The target is a HigA family addiction module antidote protein from Pseudomonadota.

Target sequence: MAARKIKLTHPGKILREEFIEPVGLSAYALAKALGVPLPRVNDIVREKRSISPEMAALLSAYFGTSDGYWINLQAHFDLEKAKDKVGKQAARISPHPHGADGTLQPV

Starting antibody Fv, numbered sequentially along each chain: VH: EVQLQQSGAELVRAGSSVKMSCKASGYTFTSYAMNWVKQRPGQGLEWIGYIYPYTDKTKYNEKFKGKTTLTVDKSSSTAYMQLRSLTSEDSAVYFCARHPLPGFHLAMDYWGQGTTLTVSS VL: DISMTQGTSSLSARLGDRVTISCRASQDVFLFLNWYQQKPDGTVSLLIYYTSNLESGVPSRFSGSGSGTDYSLTISTLEQEDIATYFCQQTLYYPYTFGGGTKLEIK

In silico complex, binder last:
């Protein structure tokens, strides 16, 4: 019933497995099409490098995804990873007082 | 008109293997991945895996790795699923279903009619 | 594995009612949530992809919404042909998992 915590999906895994591998595209060919150095693409598809906002825009233009597809995947991945890192610290924070409507209470 | 025509019902003995087919027509076969989904009565749906016909690359649910082999024949636009070492747990309806490339959301936009497999002891 | 929980396995409603079917993921699936309809004859079709996008040919009385872990499918005005079982599916985390289904019946 209770699921173990699932390994987070790096956006590079999605790029590799769902965008380039299915059609036989190489990291070299993609880097050439985007006008970026091969190591940048290669490191992303190897899940060693984040997708920067600039790279996200290029990928969206090349593959025809929505404006936010890649940057939002990266932000989600980064946030979930950060939650794992700071979980104990975050649990110790005393929330600032909120009203019943969820607004912050003045000091 | 898009069609995914699956092979007929199978009644097989425990311990044997079965290979079922899914013939695609009405679209460019290599522009879509082919998924397979298991449905046992009262158990809902389980994703088995998919195959990319252009590259023959596969992705499997780990639960079905070792149990299943997915293949395609591009010349006949047909996808195949082999199940081995059959037990009563394998008795189910099996669907093929495509998703478009690139795999933005992996939504299966067209489903075959299903193939019923009954495994007898 | 991410578990997908549909809160009710069976739901009865009258023709013309507004019907909402819920789906909850065991962790944030970031809008990678699809809805399928299975008719009594076993036929399965896609209704909604990526939380809220209506598949071509699906009646506009169907809509999807949600975010994070909580998603829903709404039928604004229930019709006889909507008698079916409805499944949600997440596609962000491997392996891609389905909800247990909600069978919709006429009261």

Nothing here was measured in the lab: all structures and binding effects are computational predictions.

The first round combined VH P102K, VH F104Y and VL Y96F. In CDR-H3, VH P102 had rested against the target's F19, while VH F104 touched target F19 and T65 and hydrogen-bonded through its backbone to Y69. VL Y96 only grazed target E18. The predictions made the binder far less potent than the starting design, which remained the reference. No reliable pose emerged, leaving the cause unclear.

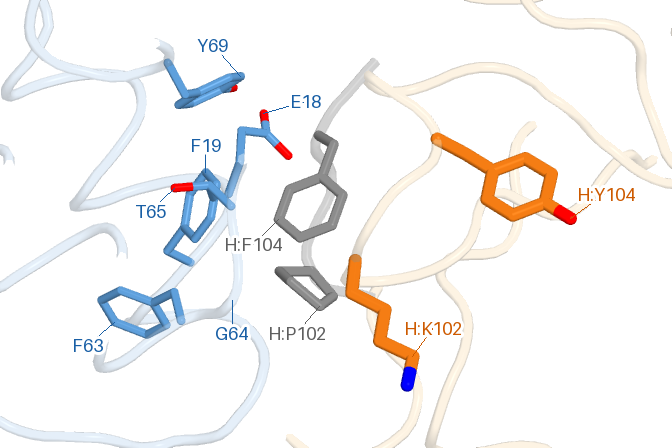
VH F104Y and P102K, overlaid on the earlier pose near target F19, T65 and Y69, with old side chains gray, new ones orange and target residues blue. The close-ups each come from a single predicted structure, whose polar contacts are dashed; the text goes by what most predictions agree on, which may be fewer bonds.

Next came VH G103Y and VL Y93S. VH G103 had made a backbone-to-backbone hydrogen bond with target E18, and VL Y93 had lain along target loop residues I6, L8 and T9 while hydrogen-bonding to H76. Under these mutations, predicted affinity moved downward. The pose was uncertain, though serine could hardly cover as much surface as tyrosine.

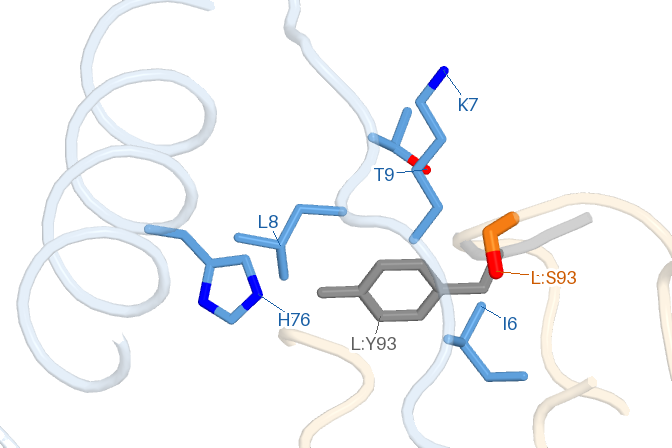
VL Y93S, overlaid on the earlier pose near target I6, L8, T9 and H76.

Round three tested VH Y54R, where the CDR-H2 tyrosine had leaned on target V23. In terms of predicted binding, it was neither a gain nor a loss, and the tyrosine stayed. Arginine also touched V23, suggesting that its long aliphatic stem could stand in for the ring.

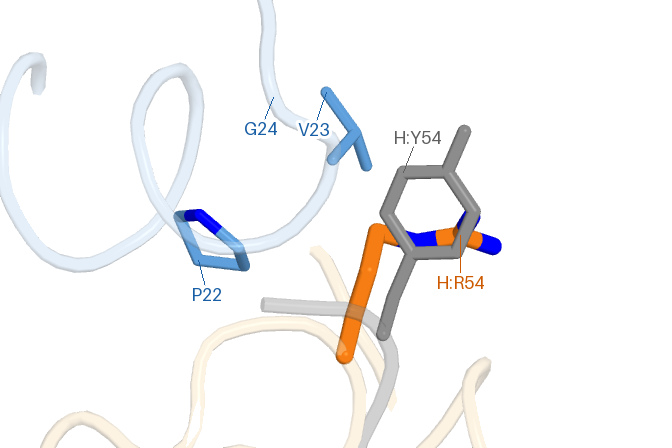
VH Y54R beside target P22, V23 and G24.

Round four introduced VH Y50P, VH K57E and VL L92F. VH Y50 had hydrogen-bonded to target E18, VH K57 had touched E21, and the VL L92 backbone had bonded to T9. Computed affinity was compromised. The phenylalanine reached target T9, L73 and H76, but proline made no lasting contact and the new glutamate sat near E21. A lost hydrogen bond and charge repulsion may have outweighed the added packing.

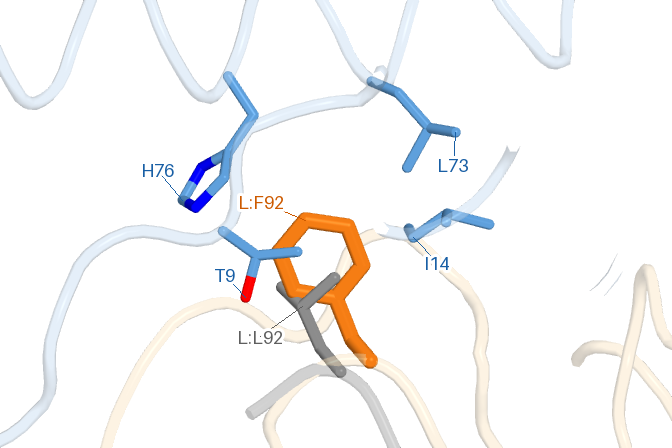
VL L92F among target T9, I14, L73 and H76.

VH Y50R, VH L106F and VL Y93W followed. VH Y50 and VH L106 had both met target E18, and VL Y93 had spanned the I6 loop and H76. The modelled binder was less potent than the reference. Without a dependable pose, no single mutation could be blamed.

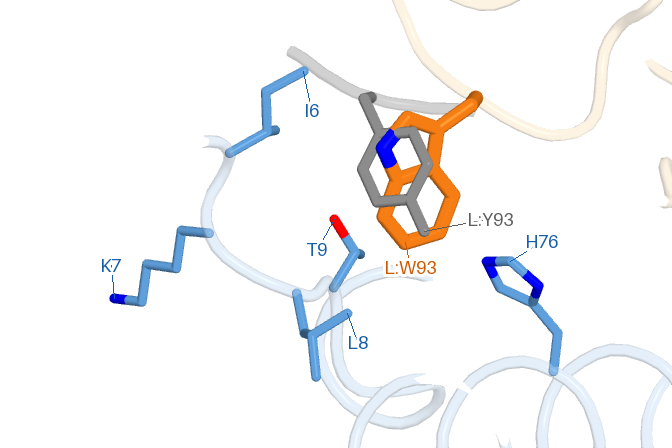
VL Y93W near target I6, L8, T9 and H76.

In round six, VH L106G removed a CDR-H3 side chain that had pressed against target E18. Predicted affinity dropped sharply, and the pose became uncertain. Glycine probably left a gap and loosened the loop.

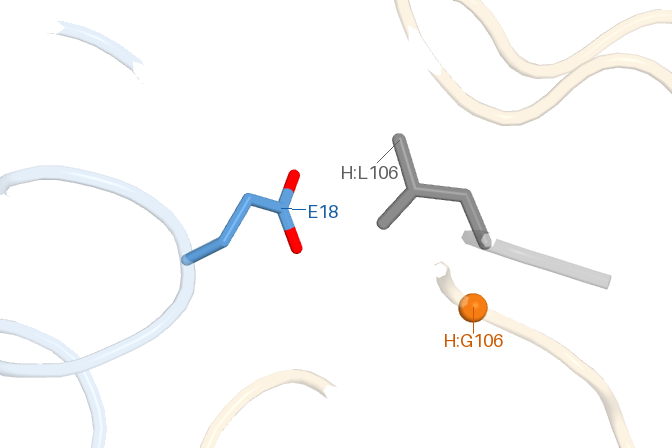
VH L106G beside target E18.

Round seven made VH G103S, at the glycine whose backbone bonded to target E18. This was a step backward in computed binding, with no trustworthy pose. Even a small side chain may crowd this close approach, or disfavor a backbone shape that glycine adopts easily.

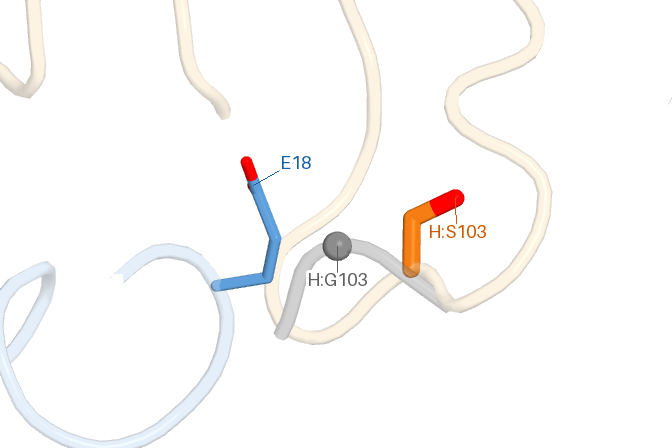
VH G103S beside target E18.

VH F104L then replaced the ring that had touched target F19 and T65. It gave an improved predicted affinity and became the reference. Leucine kept both contacts and the backbone bond to target Y69, and also packed against Y69. A smaller, branched hydrophobe apparently fitted this spot better.

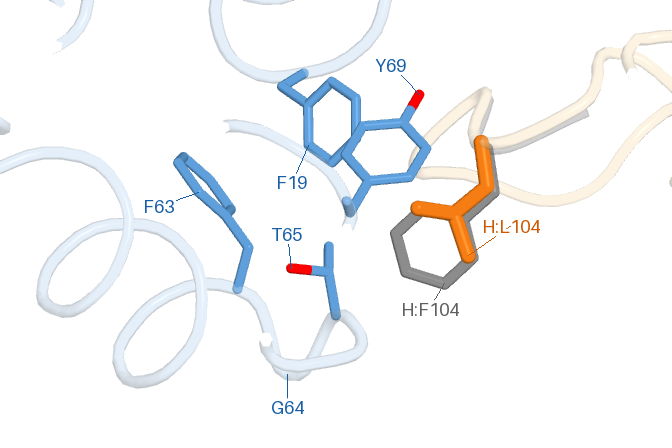
VH F104L among target F19, T65 and Y69.

Round nine paired VH A33S, at a CDR-H1 position with no persistent target contact, with VL Y96R, where tyrosine had brushed target E18. The variant was predicted to be much less potent. Serine still made no steady contact. Arginine formed a salt bridge with E18, but VH K59 lost its own bridge to that residue and VH G103 lost its backbone bond. The new bridge may have come at the expense of better interactions.

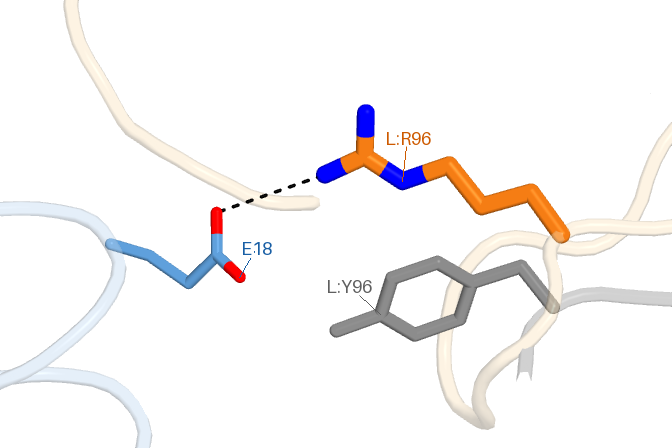
VL Y96R beside target E18.

Round ten changed two CDR-H3 leucines, with VH L101I and VH L106R. They had contacted target P22 and E18, respectively. Expected affinity fell steeply, and no reliable pose was available to explain why.

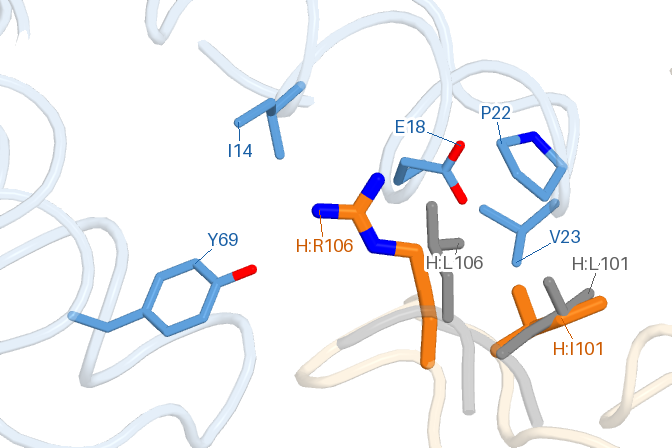
VH L106R and L101I near target E18, P22 and Y69.

Round eleven combined VH Y54R, VH H99R and VL Y96R. The first site had touched target V23, and the other two had only skimmed E18. Modelled binding took a large step backward. VH R54 kept the V23 contact and both other arginines bridged to E18, but VH K59 lost its E18 bridge, and VH L104 lost its F19 contact and Y69 bond. Crowding arginines around E18 plausibly disturbed CDR-H3.

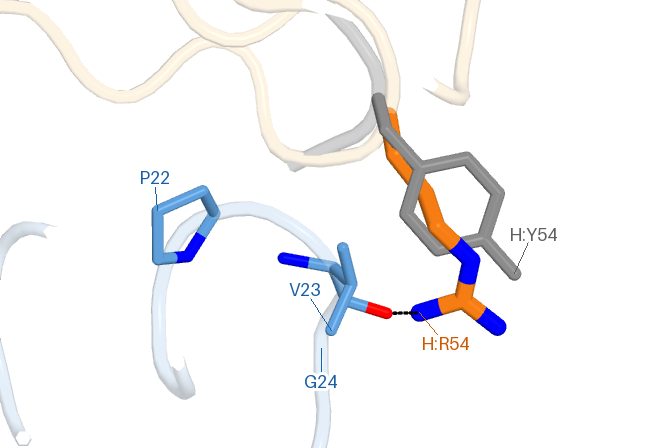
VH Y54R near target P22, V23 and G24.

Round twelve joined VH L106R, at the leucine against target E18, with VL Y94K, at a CDR-L3 position lacking steady contact. Predicted affinity was greatly improved, making this the new reference. Arginine kept the E18 packing and added a hydrogen bond to target Y69. Lysine bridged to both E17 and E18, while VH K59 gave up E18. Positive charge seemed well placed here against the acidic helix, although neither mutation was tested alone. Since VH L106R also appeared in round ten, its effect likely depended on the accompanying change.

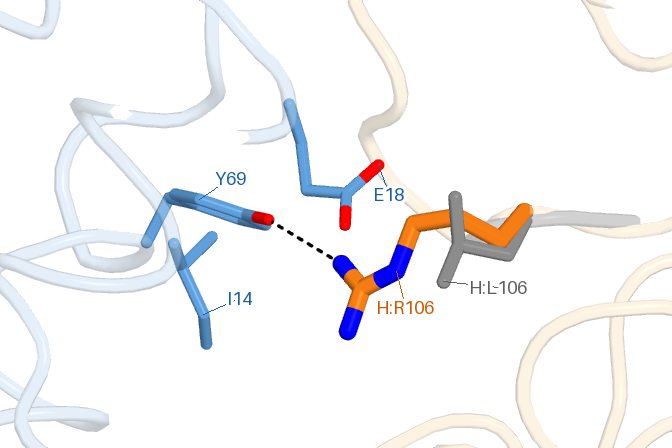
VH L106R near target I14, E18 and Y69.

Next, VH Y50F removed the hydroxyl that had bonded to target E18, and VH L104F restored the ring where leucine had touched F19, T65 and Y69. The computed result was a far less potent binder. VH F50 scarcely reached E18, and VH F104 lost the Y69 packing. Both losses may have mattered.

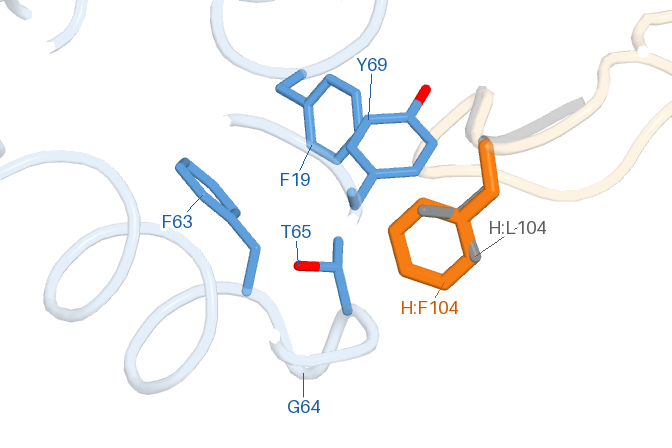
VH L104F among target F19, T65 and Y69.

Round fourteen tried VH G103Y alone, again at the backbone link to target E18. Predicted affinity moved far downward. Tyrosine held no stable contact, and several CDR-H2 contacts with target E21 disappeared. As with serine, the position appeared not to accommodate a side chain.

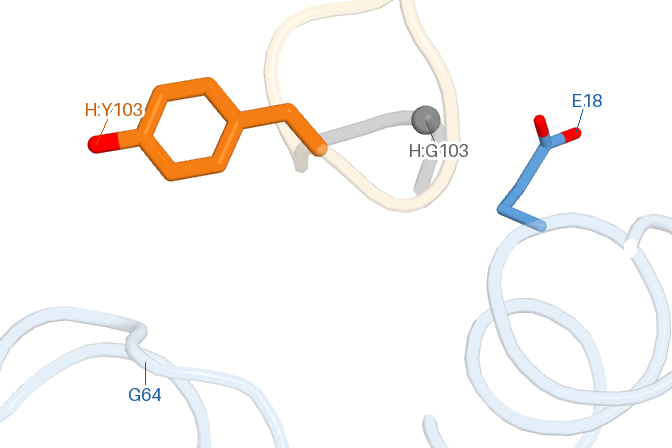
VH G103Y near target E18 and G64.

Round fifteen brought VH Y54W, VH K59G and VL F30L. VH Y54 had touched target V23, VH K59 had bridged to E17 and E21, and VL F30 in CDR-L1 had covered N72, L73 and H76. In predicted binding, the set was an improvement over the reference and was kept. Tryptophan retained V23, leucine retained L73 and H76, and glycine gave up the salt bridges. Elsewhere, VH Y50 gained packing on target E18, VL Q27 shifted its hydrogen bond from I6 to K7, and VH L104 lost its Y69 packing. These contacts did not clearly explain the gain.

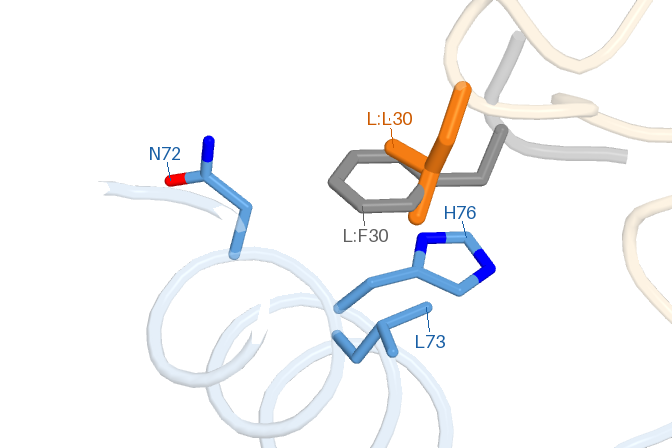
VL F30L beside target N72, L73 and H76.

That design was the best overall, with a confidently modelled interface and far better predicted binding than the start. It carried VH Y54W, K59G, F104L and L106R, plus VL F30L and Y94K.

Final sequence: VH: EVQLQQSGAELVRAGSSVKMSCKASGYTFTSYAMNWVKQRPGQGLEWIGYIYPWTDKTGYNEKFKGKTTLTVDKSSSTAYMQLRSLTSEDSAVYFCARHPLPGLHRAMDYWGQGTTLTVSS VL: DISMTQGTSSLSARLGDRVTISCRASQDVLLFLNWYQQKPDGTVSLLIYYTSNLESGVPSRFSGSGSGTDYSLTISTLEQEDIATYFCQQTLYKPYTFGGGTKLEIK

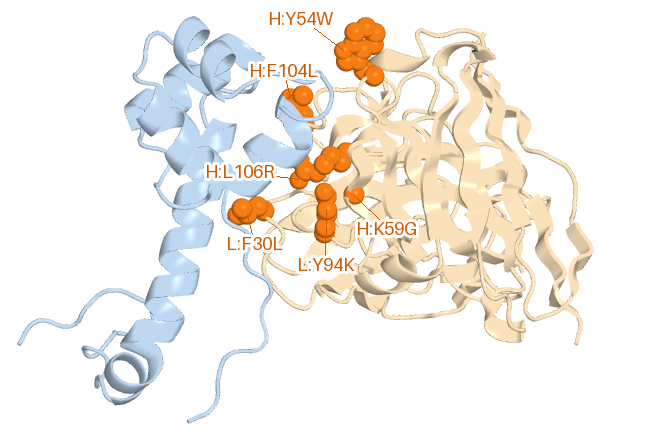
The final complex, with the target pale blue, the binder pale orange and side chains that differ from the start as orange spheres.

The predictions favored a binder organized around the target's E18: glycine at VH 103 for the backbone bond, tyrosines at VH 50 and 52 for hydrogen bonds, and VH R106 together with VL K94 to complement the acidic E17–E18 pair. Around that center, they favored leucine over phenylalanine at VH 104, near target T65 and Y69. The best design also kept VH L101 on target P22, VH P102 on F19, VL Y93 along the K7–T9 loop, and hydrophobic VL 30 and 32 against L73. VH 54 accepted several large side chains over target V23.

The predictions argued against adding a side chain at VH 103 or removing the one at VH 106. Less certainly, because these changes only came in combinations, they disfavored losing the VH Y50 hydroxyl, putting an acid beside target E21, and placing arginine at VL 96 or VH 99, even though it formed a salt bridge there.